Client: My target is immunity protein 22 of a Pseudomonas polymorphic toxin system: MGSKKIVSIWTANTDWEPSTLRDVMSPEYSDDGDFLGSEFSKAFSLGFVDDDTVEADKIEPTNSLIDAIDGCSYDLDIASDMKNKNTPLTEAPIDTIVAIYDCSFSDTPKNTKIRNNLFTYQGSFEYQD

My starting design is an antibody Fv: VH: QVQLQESGPGLVKPSETLSLTCTVSGFSLSRHDSHWVRQAPGKGLEWLGVISSNGNTDYNTPFTSRLTISVDTSKNQFSLKLSSVTAADTAVYYCARSEMVAFLHWGQGTLVTVSS VL: EIVLTQSPDFQSVTPKEKVTITCRASQSVNNYLHWYQQKPDQSPKLLIKHISTLESGIPSRFSGSGSGTDFTLTINSLEAEDAATYYCQQSLDYPYTFGQGTKLEIK

Co-folded model of the target and the binder:
């Protein structure tokens, strides 16, 4: 069994094309190379986010977080943790998943609108590296 | 609508490798878990393993050394290879797709007989 | 691994009777317990997911109940077409497992 690590999961129901999601997740940098953030990282006050730790996608609509995270790098591990925590179905369908690895919080992030679409923090989950 | 169809040889000789393909239509494998389940004649259902669209797998304990499940999302196909087969591997083999962690969609099943 | 034990293995029943099939898990499966119907020479068919949620298109005479380790499938007024083998299945933890099955026949 490898070392246990944390991934943080957000979801949304948007009318966006995949390119819109990509733009929202795209970081900006200053002329000097300083990280300025993405719309997403600013909305959730994440500070520096390494692009290699981000997995975001438009998905087939579902109420199941377990179905939504399929295709993430550690999807079976994350699903197992979601099931063991008895993670509930979402109230409304979701069509957007954002996973940020090695990202956790002492206080639950507030759900936040990005381009007038609500993004919901669903929690942080364990996976084995 | 979602459909799954198993294909492959119906007869395999002992010690050889059983190889099956499941072709999926009406749905993309790019975001879904794919499962293999088998049923020996007159017996119950036995889960074999799963592959995620990202290629992560989990196999039932007796099969960990002999079973390989793979996925080709560009062809909407996933496959099963079971090496070193014996008569005990004679069964109907089903592919299945989970939805909300339950097996909502099943193939029609294909009988594979292991015999000299 | 989680072992599911069904009871009974076999039951011969009269139409319109109430039928109860039980499934006991060797440990808690939260709500990841599902029921399937399988008729001869057919694929299994999902009846009930997550203990008690009836799958779309399944007759309302089928119901599921239970919690933790003890689960029940009920057919309130058996019809001849309900003659089949019934399986419980857990999807909490790998390996996924099935009960050994309960065969119902019509008298």
């Amino acid at each position: 069994m490898g070392s246990k690590k944390i991934v943080s999961i957000w979801t949304a129901n948007t009318d966006w094309e995949p390119s819109t999601l990509r733009d929202v997740m795209s970081p900006e940098y200053s002329d000097d190379g300083d990280f300025l953030g993405s719309e997403f990282s600013k909305a959730f006050s994440l500070g520096f986010v390494d692009d290699d730790t981000v997995e975001a996608d438009k998905i087939e609509p579902t109420n199941s977080l377990i179905d939504a995270i399929d295709g993430c790098s550690y999807d079976l591990d994350i699903a197992s943790d979601m099931k063991n925590k008895n993670t509930p179905l979402t109230e409304a369908p979701i069509d957007t998943i954002v996973a940020i690895y090695d990202c956790s919080f002492s206080d639950t992030p507030k759900n936040t609108k990005i381009r007038n679409n609500l993004f919901t923090y669903q929690g942080s989950f364990e996976y084995q590296d | 609508q979602v459909q799954l169809q198993e294909s492959g040889p119906g007869l395999v000789k002992p010690s050889e490798t059983l190889s099956l393909t499941c072709t999926v239509s009406g749905f993309s494998l790019s975001r879904h878990d794919s499962h293999w389940v088998r049923q020996a004649p007159g017996k119950g259902l036995e889960w074999l393993g799963v592959i995620s669209s990202n290629g992560n797998t989990d196999y039932n304990t007796p099969f960990t050394s002999r079973l390989t499940i793979s996925v080709d999302t560009s062809k909407n196909q996933f496959s099963l290879k079971l090496s070193s087969v014996t008569a005990a591997d004679t069964a109907v083999y089903y592919c299945a797709r989970s939805e909300m962690v339950a097996f909502l969609h099943w193939g029609q099943g294909t009988l594979v007989t292991v015999s000299s | 691994e989680i072992v599911l034990t069904q009871s009974p293995d076999f039951q011969s029943v009269t139409p319109k009777e109430k039928v109860t099939i039980t499934c006991r898990a060797s440990q808690s499966v939260n709500n990841y317990l599902h029921w399937y119907q399988q008729k001869p020479d057919q694929s299994p068919k999902l009846l009930i997911k997550h203990i008690s949620t009836l799958e779309s298109g399944i007759p309302s005479r089928f119901s599921g109940s239970g919690s933790g380790t003890d689960f029940t499938l009920t057919i309130n007024s058996l019809e001849a077409e309900d003659a089949a083998t019934y399986y419980c299945q857990q999807s909490l933890d790998y390996p996924y497992t099935f009960g050994q099955g309960t065969k119902l026949e019509i008298k």

How does it sit?

Consultant: All structures and outcomes here are computed rather than measured, so real binding may differ. H: and L: mark the binder's heavy and light chains, target residues have no prefix, and numbering is sequential along each chain.

The heavy chain faces an acidic surface. CDR-H1 meets D57, E60 and D70, CDR-H2 follows the stretch from D70 to L76, and CDR-H3 reaches I66 and D67. The light chain gathers around K83, on a helix.

Client: H:N54E with L:N30L: keep or toss, binding-wise?

Consultant: Toss; predicted binding worsens greatly. H:N54 rests against G71 and hydrogen-bonds to the C72 backbone, while L:N30 bonds to the K83 backbone. The mutant cannot be placed reliably. Neither new side chain can donate a hydrogen bond, which may matter, but their effects are not separable.

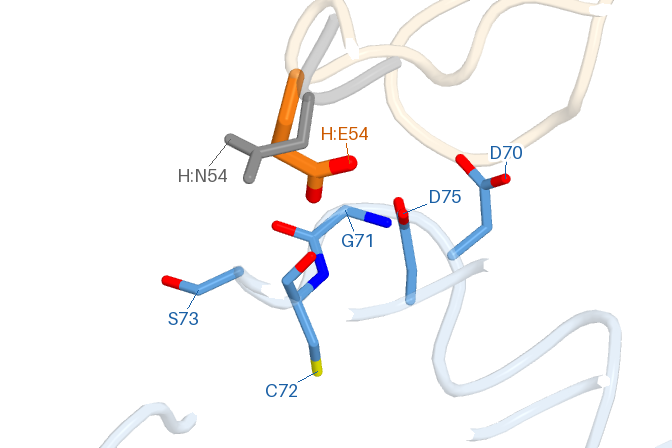
H:N54E overlaid on the earlier pose near G71 and C72, with the old side chain gray, the new one orange and target residues blue. In every panel, a dashed line is a polar contact in that particular model; the text follows the consensus of the predictions, so the two can differ.

Client: Will the target be bound less tightly after H:N56S and L:N30L?

Consultant: Yes, far less tightly, by prediction. H:N56 hydrogen-bonds to D75 and lies against L76, and serine may be too short to do both. Again no dependable pose emerges. L:N30L is a suspect, being common to both mutants, but neither tests it alone.

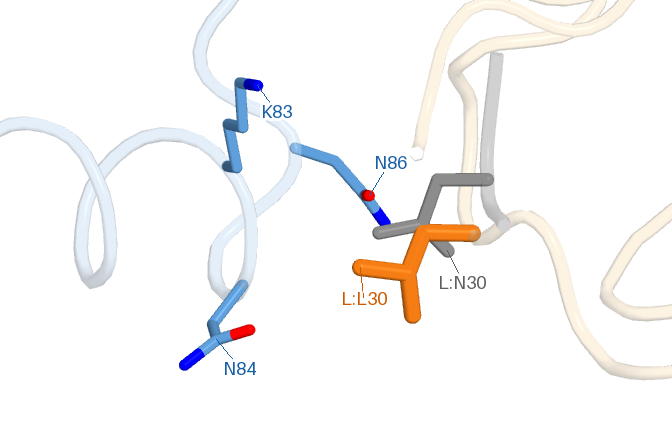
L:N30L beside K83, N84 and N86.

Client: True or false: H:H32R with H:D33A would cost the binder some of its binding.

Consultant: False; it gains predicted binding. In CDR-H1, histidine's hydrogen bonds to E60 and D70 give way to an arginine that lies along D67 and forms a salt bridge with it. H:A33 keeps its backbone bond to D70 while removing a negative charge beside that aspartate. Both plausibly suit an acidic surface, and they carry forward together in the incumbent, our best design so far.

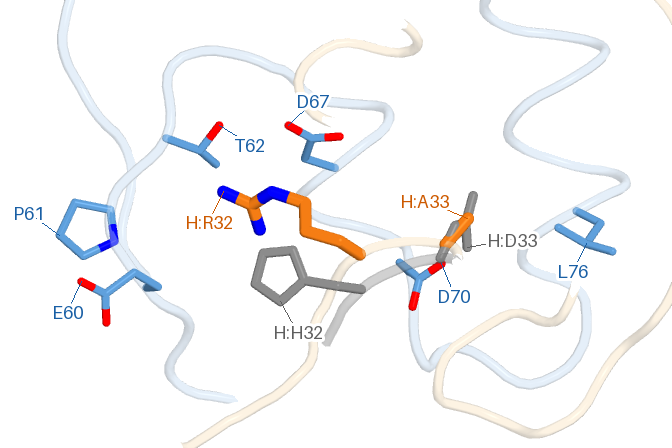
H:H32R and H:D33A with E60, D67 and D70.

Client: I'm deciding whether to order H:R31N with L:N31S. Does it bind better or worse than the incumbent?

Consultant: Neither, it's predicted to be about the same. H:R31 forms a salt bridge with D57, touches I59 and bonds to the backbones of A68 and D70; asparagine only grazes that area. L:S31 gains a hydrogen bond to N86, while L:L92 loses its backbone bond to K83. Perhaps the changes cancel, or the arginine contributes less than its contacts suggest. The incumbent stays.

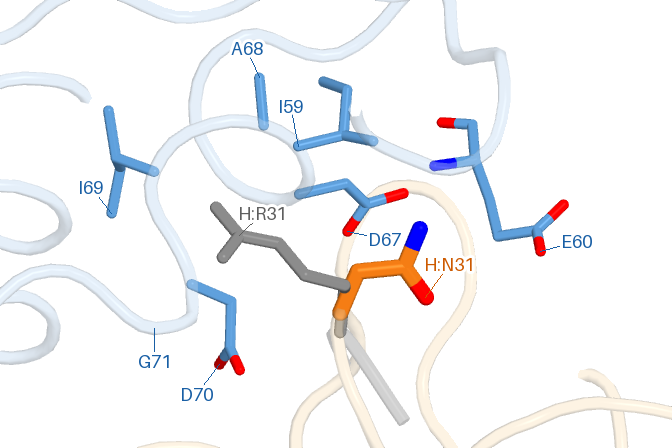
H:R31N near I59, E60, D67 and D70.

Client: What's the likely effect of H:V101I with L:Y96L?

Consultant: Likely a loss in binding. Isoleucine meets I66 as valine does, and H:M100 gains contact with S64. In CDR-L3, however, leucine lacks the hydroxyl that L:Y96 offers K83 and makes no lasting contact. That seems the likelier cause.

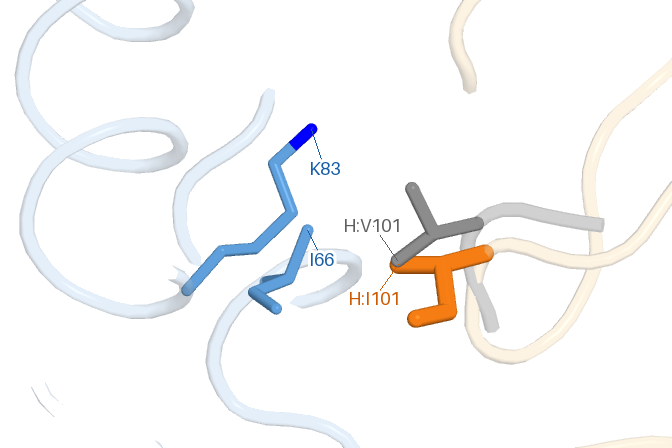
H:V101I with I66 and K83.

Client: Does the mutant with H:R31T and H:S53T bind less or more avidly than the incumbent?

Consultant: Less avidly, as modelled. H:T31 trades the arginine's contacts for a hydrogen bond to E60. H:T53 retains serine's bonds to D70 and G71 and also presses against D70. The lost salt bridge is an incomplete explanation, since the H:R31N mutant holds level without it; threonine's extra methyl at H:53 might contribute.

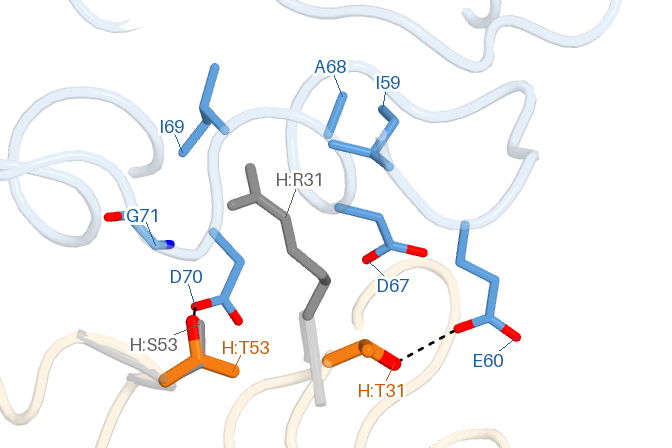
H:R31T and H:S53T near E60, D70 and G71.

Client: H:R31Q with L:Y32L: keep or toss?

Consultant: Toss; computed binding falls steeply, and the mutant's placement is uncertain. In the incumbent, the L:Y32 ring in CDR-L1 lies across both I66 and K83. Leucine may be unable to span them, although giving up H:R31 could add to the damage.

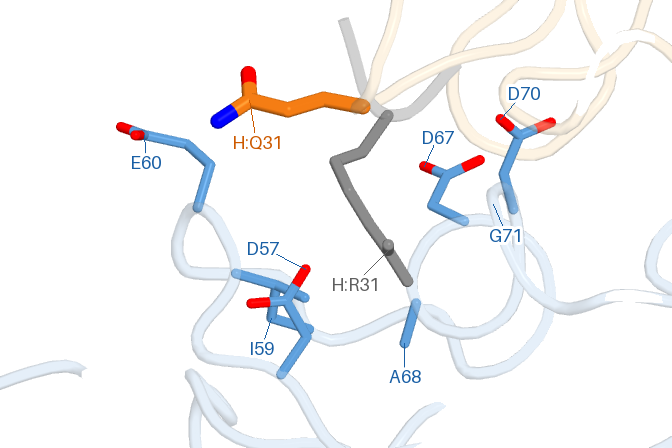
H:R31Q overlaid on the earlier pose near D57, I59 and D70.

Client: Will the target be bound less tightly after H:A33V and L:Y32E?

Consultant: Yes, much less tightly, the prediction says. L:E32 still touches K83 but loses I66, so a negative charge seems a poor substitute for the ring. H:V33 keeps its backbone bond and adds bulk against D70, while H:S53 loses its bonds to D70 and H:R32 its close fit with D67. Valine may be crowding its neighbours.

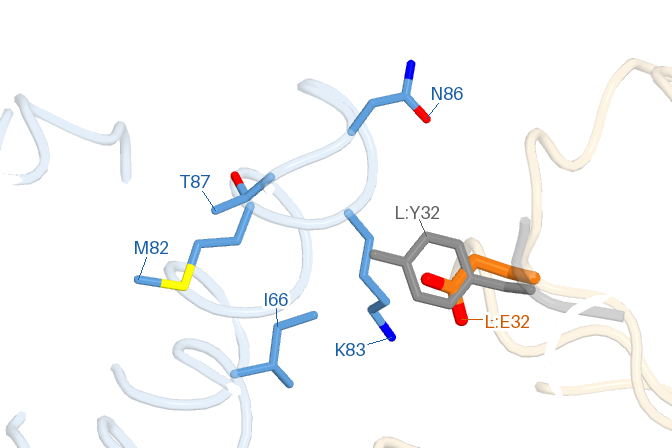
L:Y32E with I66, M82 and K83.

Client: True or false: H:S53T with L:L92D would cost some binding.

Consultant: True, a great deal of predicted binding is lost. H:T53 again preserves the bonds to D70 and G71. L:L92 nestles against K83 and N84 and bonds to K83 through its backbone, whereas aspartate hardly reaches K83. L:N30 also loses its bond there. I suspect a loosened light-chain grip, though H:S53T isn't cleared.

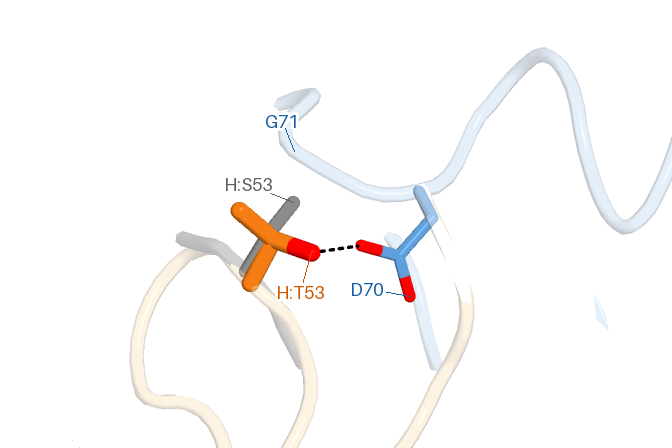
H:S53T beside D70 and G71.

Client: Suppose I order H:F27N with H:N56D. Better or worse than the incumbent?

Consultant: Worse; expected binding drops sharply. H:N27 gives up phenylalanine's contact with E60. H:D56 still touches L76, but replaces a hydrogen bond to D75 with a like charge beside it. H:E99 also ends up near D67. Repulsion is a reasonable inference, and a new contact between H:R31 and D70 doesn't compensate.

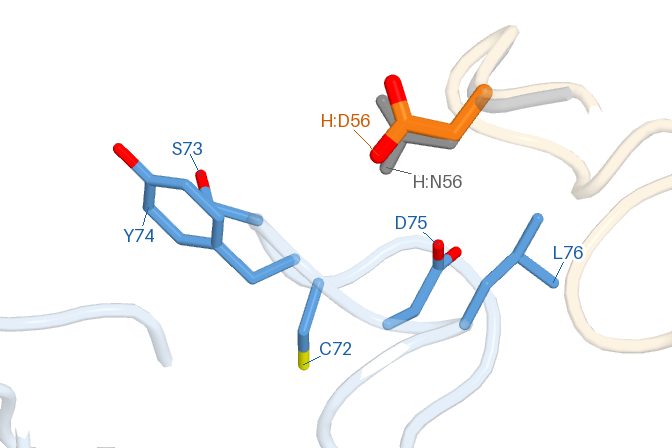
H:N56D near S73, D75 and L76.

Client: What's the likely effect of H:R32S with H:N54M?

Consultant: Likely a large loss. H:S32 makes a backbone bond to D70 but has no salt bridge to D67. H:M54 still covers G71 and C72, without asparagine's bond to the C72 backbone. Either missing polar interaction could be responsible.

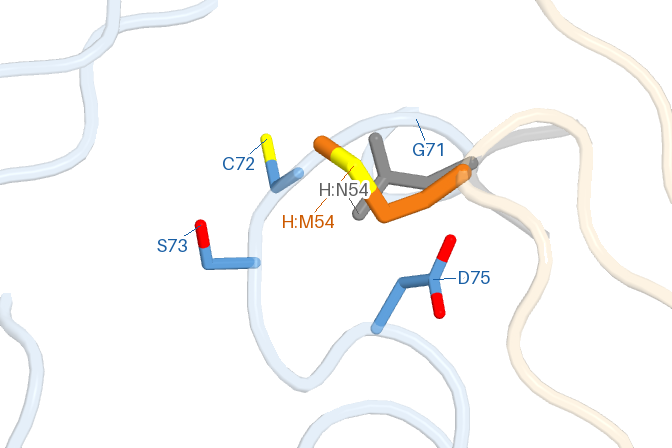
H:N54M beside G71, C72 and S73.

Client: With H:M100D and H:V101T, is the target bound less or more avidly?

Consultant: More avidly, by prediction. In CDR-H3, H:D100 gives up methionine's contact with L89, settles against S64 with a hydrogen bond, and keeps its backbone bond to D67. H:T101, shaped much like valine, stays on I66. The S64 bond may explain the gain, but the mutations come as a pair. Both join the incumbent.

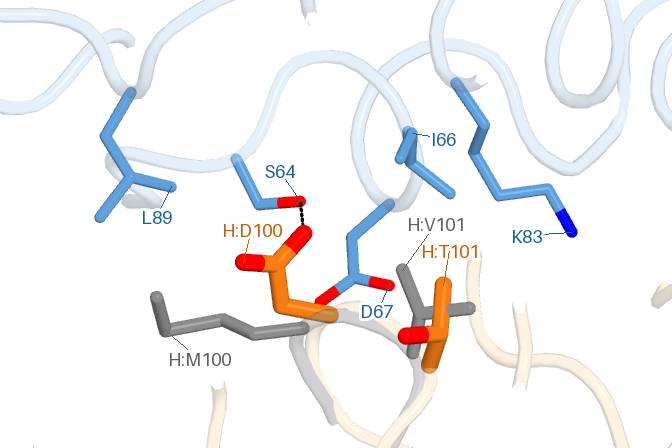
H:M100D and H:V101T with S64, I66, D67 and L89.

Client: H:V50W with H:N54R: keep or toss?

Consultant: Toss; modelled binding is far worse, despite new contacts. Tryptophan leans on L76, which valine only brushes, and H:R54 forms a salt bridge with E55 and hydrogen bonds to G71 and S73. Meanwhile H:R32 loses its hold on D67, salt bridge included, and H:S52 leaves L76. The larger side chains may push the existing interface out of position.

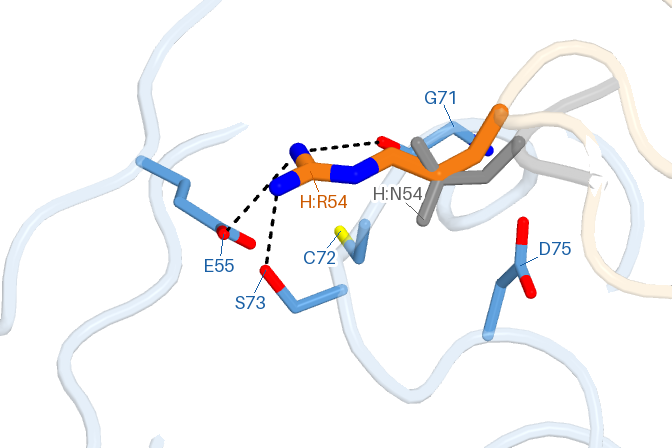
H:N54R near E55, G71 and S73.

Client: Will the target be bound less tightly after H:R32L and L:Y32R?

Consultant: Yes, far less tightly in the prediction, with no trustworthy pose to inspect. Leucine cannot form the salt bridge to D67, and arginine would replace the ring over I66 with a positive charge near K83. Both are plausible liabilities.

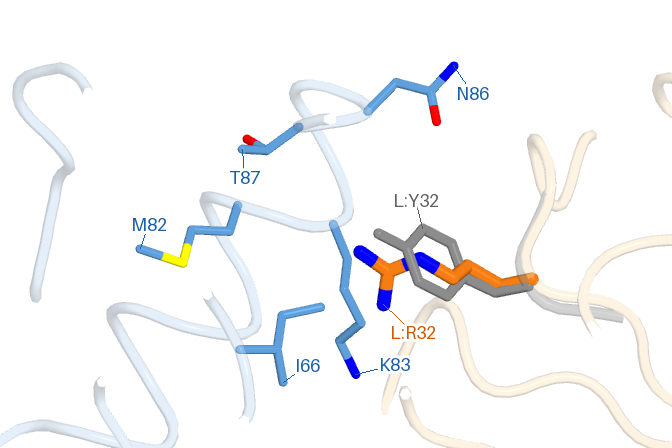
L:Y32R overlaid on the earlier pose near I66 and K83.

Client: Which design comes out best overall?

Consultant: The one carrying H:H32R, H:D33A, H:M100D and H:V101T. It is predicted to bind far better than the start, with a confidently modelled interface.

Its sequence is: VH: QVQLQESGPGLVKPSETLSLTCTVSGFSLSRRASHWVRQAPGKGLEWLGVISSNGNTDYNTPFTSRLTISVDTSKNQFSLKLSSVTAADTAVYYCARSEDTAFLHWGQGTLVTVSS VL: EIVLTQSPDFQSVTPKEKVTITCRASQSVNNYLHWYQQKPDQSPKLLIKHISTLESGIPSRFSGSGSGTDFTLTINSLEAEDAATYYCQQSLDYPYTFGQGTKLEIK

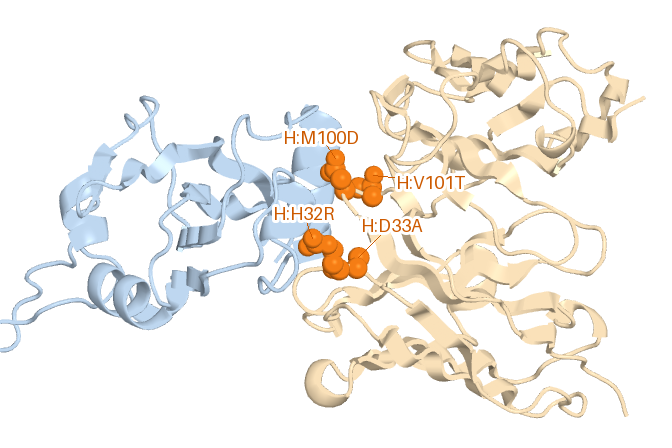
The whole final complex, with the target pale blue, the binder pale orange and side chains that differ from the start as orange spheres.

Client: So what does this target want from a binder?

Consultant: Because the mutations come in pairs, preferences at single positions are inferences. Against the acidic face, the predictions favor arginine at H:32 for D67, a small uncharged residue at H:33 beside D70, and compact polar ones along D70 to L76: H:S52, H:S53, H:N54 and H:N56. In CDR-H3 they favor aspartate at H:100 for S64, with threonine at H:101 on I66. H:R31 is well connected but appears replaceable in at least one setting.

Around K83, they favor keeping the L:Y32 ring, the hydrophobic L:L92, and the hydrogen bonds from L:N30 and L:Y96. They argue against acids beside D70 or D75, bulky additions to CDR-H2, and trading the light chain's close fit around K83 for a charge of either sign.